Q: The target is an ABM domain-containing protein: MIGVVATLKVQPAKAAEFEKVFLDLAAKVKANEPGCLVYQLTRSKTEEGVYKVLELYASMDALKHHGGTDYFKAAGAAMGPTMAGAPVIEYLDAVE

The starting nanobody, numbered sequentially along its chain, is: QVQLVESGGGVVQPGRSLRLSCAASGFSISDYDTGWYRQAPGKQRELVASIFFVGDIPNYADSVKGRFTISRDNSKNTMYLQMNSLKPEDTAVYYCAKIDSIGENLRADYWGQGTQVTVSS

In silico complex, binder last:
Amino acid sequence: MIGVVATLKVQPAKAAEFEKVFLDLAAKVKANEPGCLVYQLTRSKTEEGVYKVLELYASMDALKHHGGTDYFKAAGAAMGPTMAGAPVIEYLDAVE
Amino acid sequence: QVQLVESGGGVVQPGRSLRLSCAASGFSISDYDTGWYRQAPGKQRELVASIFFVGDIPNYADSVKGRFTISRDNSKNTMYLQMNSLKPEDTAVYYCAKIDSIGENLRADYWGQGTQVTVSS
């Protein structure tokens, strides 16, 4: 299994817009991607506008599939205007 | 064994273009985030451009946005940096890199040797 932690930096004034777009994306991921085991948006408790997305995929192929979906690309386009910087992505191996 | 080999650097006049290449071996560039960094004399190494392999999403430093284009050819396992409208402040050694997690973003073993770009009149 592959873990992912995505740190997203959002303009604080646009946080509600970002959350709405992201939660719609997350619903589509959960409905259409059986290989995506966890897909959870979280807010930083200490940094305004900072979010962490906690993700777990069954395989590298499941992670690549996620990146190739039309709704992921559409969500990226919709979230772009709300962003305050480039995302930071961490990849992790599950400990089993 | 992971190797990254840069080429395409040189000396050019302001306003000109260069295209850098990075031939990768020992890993598939389609499975990892990759990017270009640069280091000017007396400065810290900085990210110039990257591609997230999930979605093939490019990212650029503000100083190069609109002038530089990162791309890759997965069939050749090769990354590119097209540098247009070059300025003297773009003078640096350019490195391609295999990008890892934040705590392991870059290791010395996964950098190229670098290629010098010099922009001067």

A: All structures and binding outcomes here are computed predictions rather than measurements.

Q: What do F52M, F53Y and N59Y do to the starting design?

A: They are predicted to be severely damaging. In the binder's CDR2, Phe52 originally rests on target Pro87 and Ile89, and Phe53 on target Met60, Leu63, Lys64 and Tyr91. The variant has no reliable pose, perhaps because this largely hydrophobic fit is disturbed.

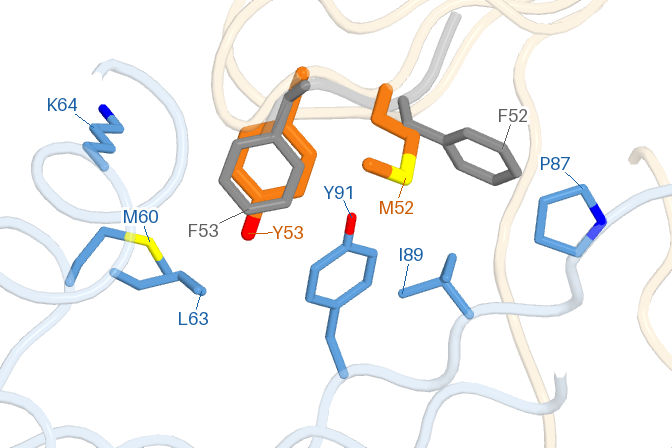
F53Y and F52M near target Met60, Leu63, Pro87 and Ile89, with old side chains gray, new ones orange and target residues blue. Dashes in these pictures mark polar contacts in a single prediction; the text goes by what most predictions agree on, which may be fewer bonds.

Q: What about S30N, D33P and S101N?

A: This design is predicted to be very damaging too, and cannot be placed with confidence. Binder Asp33 normally hydrogen-bonds to target Tyr91, which proline's side chain cannot do, though the other substitutions may contribute.

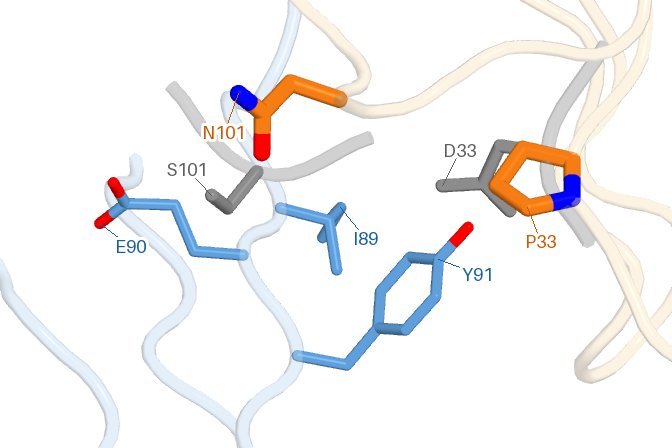
S101N and D33P beside target Ile89, Glu90 and Tyr91.

Q: And F52K, F53D and S101Y?

A: Heavy damage is predicted, with no dependable pose. Charges replace both CDR2 phenylalanines, and burying them against nonpolar target side chains is probably costly.

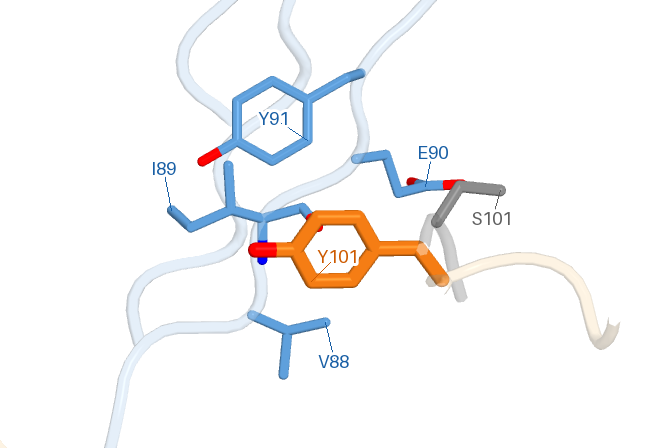
S101Y, overlaid on the earlier pose, near target Val88 to Tyr91.

Q: How do S101A, N105R and L106V fare?

A: These CDR3 substitutions are predicted to be advantageous, and the design becomes the reference for further changes. Binder Ser101 only grazes the target, whereas Ala101 packs against target Glu90. Binder Val106 reaches target Val88, where leucine has no steady contact, while position 105 stays unengaged.

The binder's unchanged Glu104 now meets target Thr7 and forms a salt bridge with target Lys52, despite nearing the target's negative Glu47. Smaller side chains may let the loop settle against the strands, but no substitution can be credited alone.

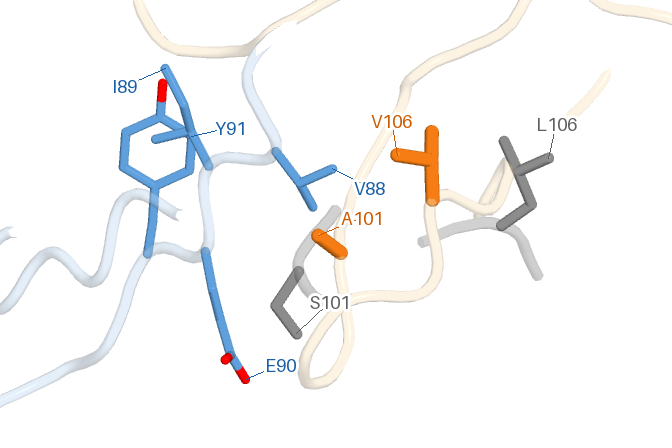
S101A and L106V along target Val88 to Tyr91.

Q: What happens with F53H, V54Y and I57Y?

A: They are predicted to be highly damaging, leaving the pose uncertain. In the reference, binder Val54 and Ile57 lie against Leu63 and Phe72 on the target's helices. Tyrosines may crowd that surface, and histidine is more polar than the phenylalanine it replaces.

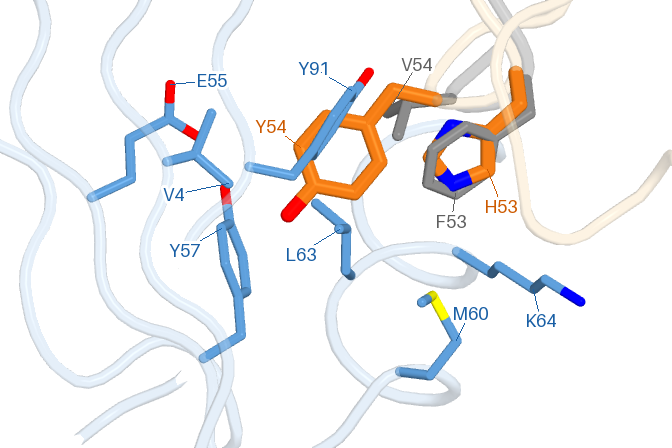
V54Y and F53H, overlaid on the earlier pose, near target Met60, Leu63 and Tyr91.

Q: And D31L, F52L and V54L?

A: The combination is predicted to be severely damaging, and no trustworthy pose emerges. Leucine cannot keep binder Asp31's salt bridge to target Lys64, but that loss cannot be separated from the CDR2 changes.

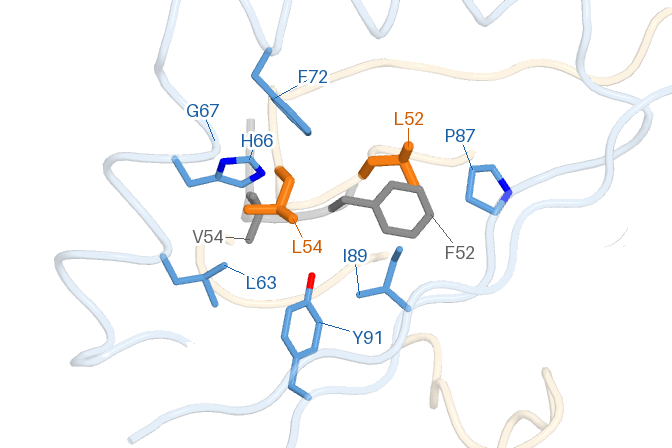
V54L and F52L near target Leu63, Phe72, Pro87 and Ile89.

Q: What of F52Y, A101S and V106P?

A: They are predicted to be strongly damaging. Binder Tyr52 gains a hydrogen bond to the backbone of target Pro87 but leaves Ile89. Binder Ser101 sits on target Tyr91 instead of Glu90, Pro106 loses target Val88, and Glu104 loses target Thr7 and Lys52. The new bond apparently cannot offset these losses.

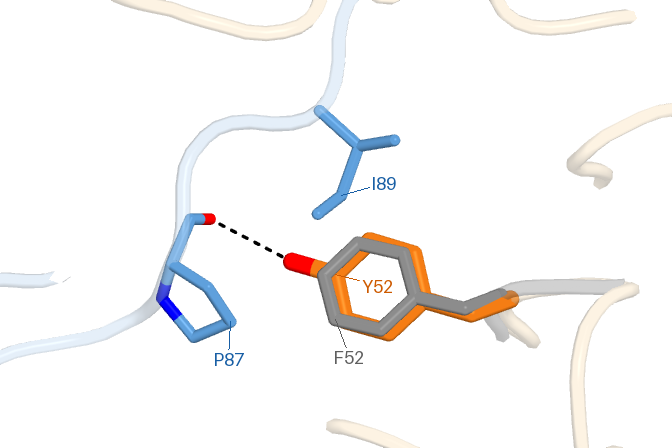
F52Y beside target Pro87 and Ile89.

Q: How about F52L with E104D?

A: The pair is predicted to be advantageous and is carried into the reference. Binder Leu52 keeps target Ile89 but gives up Pro87. The shorter binder Asp104 stays on target Thr7 and near Glu47, without the salt bridge to Lys52. These contacts do not explain the gain.

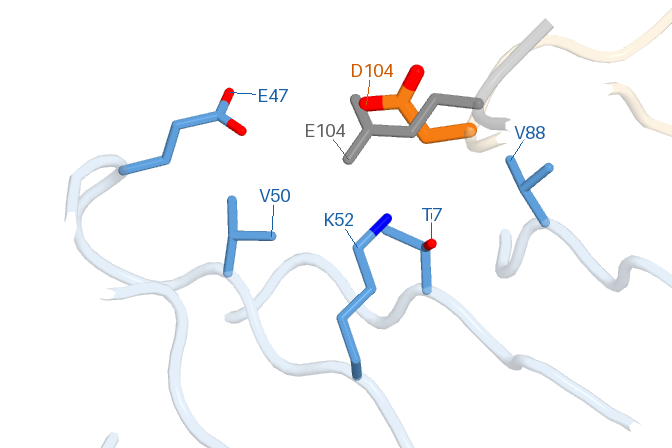
E104D among target Thr7, Glu47 and Lys52.

Q: What do F53I, A101S and I102T bring?

A: Severe damage is predicted. Binder Ile53 retains target Tyr91 but loses the helix residues Met60, Leu63 and Lys64, suggesting it lacks the ring's reach. CDR3 also loses its packing against target Thr7, Val88 and Glu90.

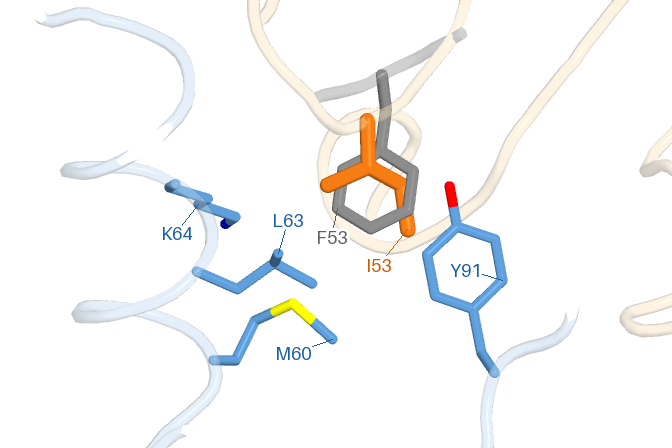
F53I facing target Met60, Leu63, Lys64 and Tyr91.

Q: And S30Q with F53V?

A: This is also predicted to be very damaging. Binder position 30 only brushes target Lys64 either way, while Val53 keeps just target Tyr91. Lost helix packing is the likelier cause, even though binder Val54 picks up target Phe72.

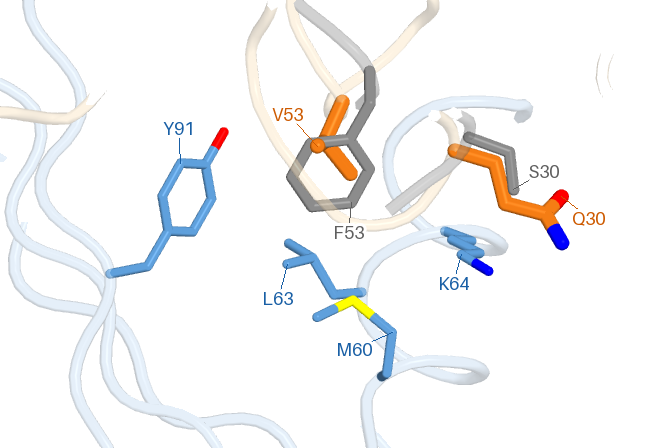
F53V and S30Q near target Met60, Leu63, Lys64 and Tyr91.

Q: What follows from G103H and V106W?

A: They are predicted to be highly damaging. Binder Gly103's backbone hydrogen bond to target Glu90 disappears, as does Val106's contact with target Val88. Neither replacement engages the target steadily, so the loop may lack room for such bulk.

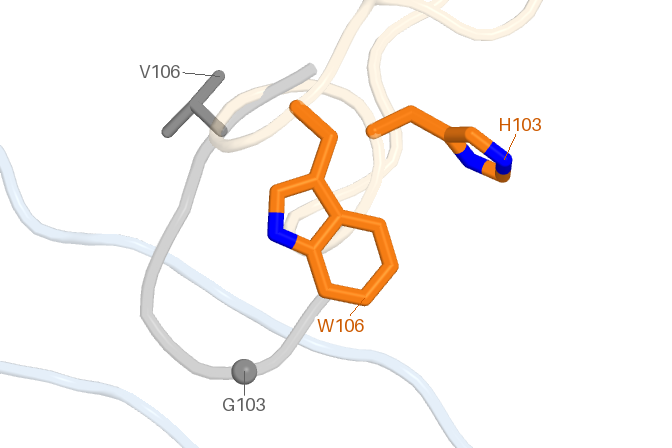
G103H and V106W, with the old binder overlaid on the new pose and no target residue close enough to draw.

Q: How do L52F, F53M and A101H compare with the reference?

A: Together they are predicted to be strongly damaging. Binder Phe52 regains target Pro87, and His101 spreads over target Val88 to Glu90, hydrogen-bonding to the backbone of Ile89. However, binder Met53 misses target Lys64 and Asp104 leaves target Thr7. Added contacts need not mean a better design.

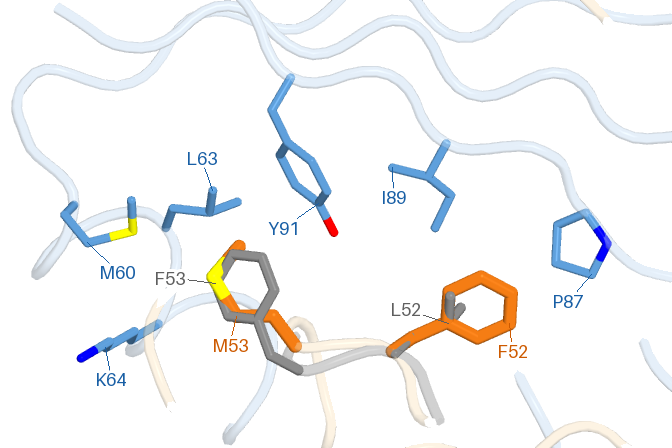
F53M and L52F near target Met60, Lys64, Pro87 and Ile89.

Q: And D33F, L52F and F53L?

A: These are predicted to be severely damaging, with no reliable placement. The binder loses both the carboxylate that bonds to target Tyr91 and the ring at position 53, and either could matter.

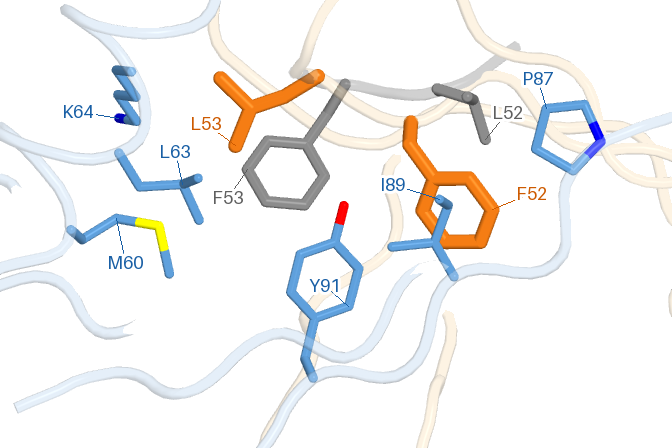
F53L and L52F near target Leu63, Pro87, Ile89 and Tyr91.

Q: What about A101S and D104E?

A: The pair is predicted to be very damaging. Binder Ser101 trades packing on target Glu90 for a hydrogen bond to the backbone of Ile89. Binder Glu104 recovers the salt bridge with target Lys52 but loses Thr7. The polar gains may not repay the cost of shedding water.

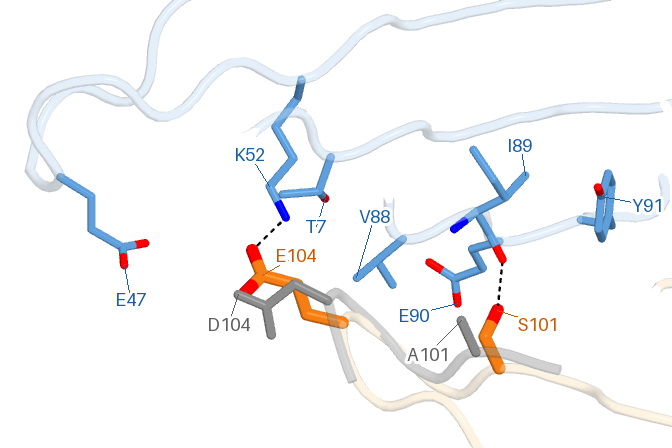
D104E and A101S near target Thr7, Lys52, Ile89 and Glu90.

Q: And L52R with D104E?

A: Heavy damage is predicted. Binder Arg52 still touches target Ile89, but Glu104 merely skims target Lys9, Ala86 and Val88. Binder Asp33 loses target Tyr91 and Asn59 loses target Ala86, suggesting disruption well beyond the substituted sites.

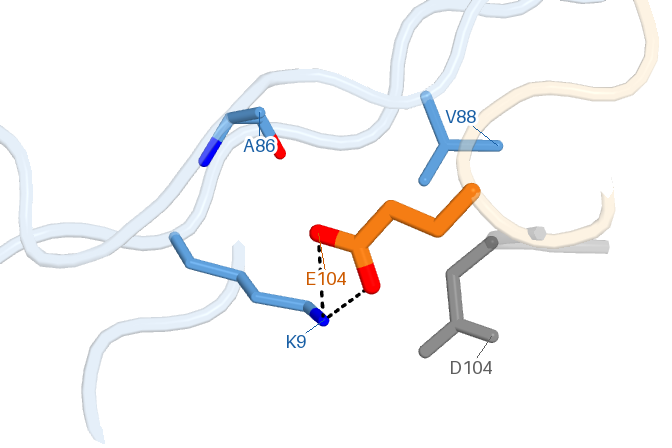
D104E near target Lys9, Ala86 and Val88, with the old binder overlaid on the new pose.

Q: What do D33W and I102K do?

A: They are predicted to be highly damaging, and the pose is unresolved. Binder Ile102 hardly touches target Glu90 in the reference, so suspicion falls more on a bulky ring replacing Asp33 beside target Tyr91.

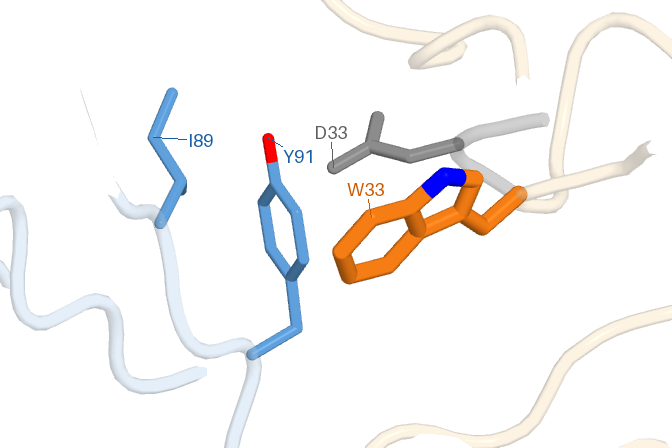
D33W beside target Ile89 and Tyr91.

Q: How about D33I, I57V and D104E?

A: This design is predicted to be severely damaging, again without a credible pose. Binder Ile33 has no side-chain hydrogen bond to offer target Tyr91, and Val57 has less reach toward target Phe72. Glu104 may contribute as well.

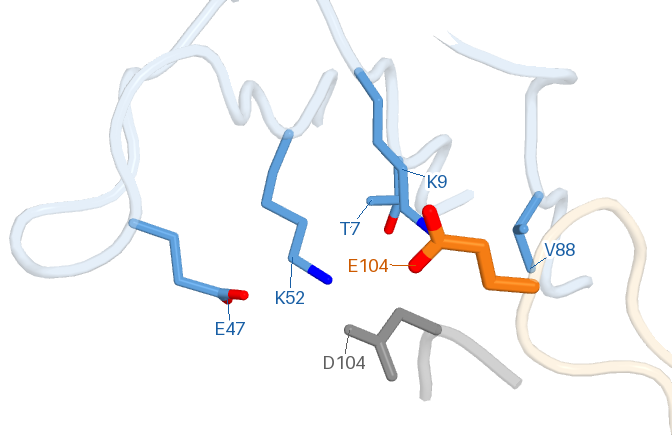
D104E, overlaid on the earlier pose, near target Thr7, Glu47 and Lys52.

Q: And V54F, A101H and I102R?

A: They are predicted to be strongly damaging. Binder Phe54 extends from target Leu63 to Gly67, Phe72 and Tyr91, but the pose shifts. Binder His101 lands on target Tyr91, Arg102 finds no steady partner, and CDR3 loses target Thr7, Val88 and Glu90. The extra helix contact seems to come at the strands' expense.

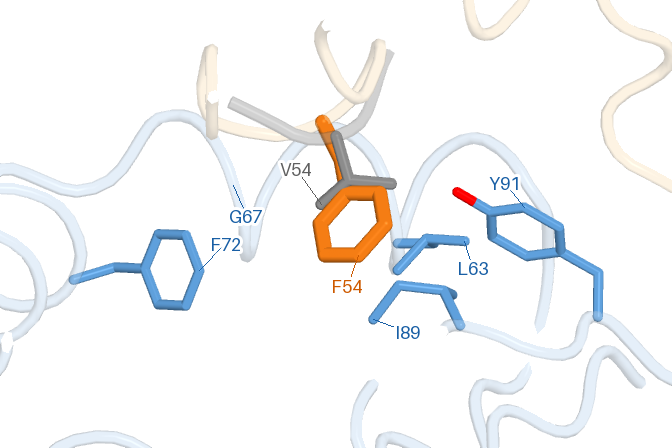
V54F among target Leu63, Gly67, Phe72 and Tyr91.

Q: Which design is best overall?

A: The one carrying F52L, S101A, E104D, N105R and L106V is predicted to be far better than the start, with a confidently modelled interface: QVQLVESGGGVVQPGRSLRLSCAASGFSISDYDTGWYRQAPGKQRELVASILFVGDIPNYADSVKGRFTISRDNSKNTMYLQMNSLKPEDTAVYYCAKIDAIGDRVRADYWGQGTQVTVSS

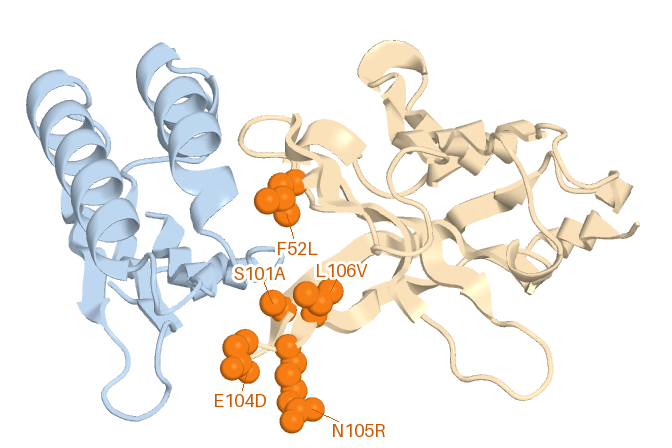
The final complex, with the target pale blue, the binder pale orange and side chains that differ from the start as orange spheres.

Q: What does this target want from a binder?

A: The predictions favor a hydrophobic CDR2, with Phe53 spanning target Met60, Leu63, Lys64 and Tyr91. Around it, aliphatic binder Leu52, Val54 and Ile57 meet target Ile89, Leu63 and Phe72 respectively. In CDR1, they favor keeping Asp31 for its salt bridge to target Lys64 and Asp33 for its hydrogen bond to target Tyr91.

In CDR3, they favor compact residues: Ala101 and Gly103 at target Glu90, Asp104 at target Thr7, and Val106 at target Val88. Because the substitutions come in groups, these individual preferences are inferences. The predictions argue against replacing binder Phe53 or Asp33, putting charge at binder position 52, enlarging the compact contact residues, or giving up packing for an extra polar bond.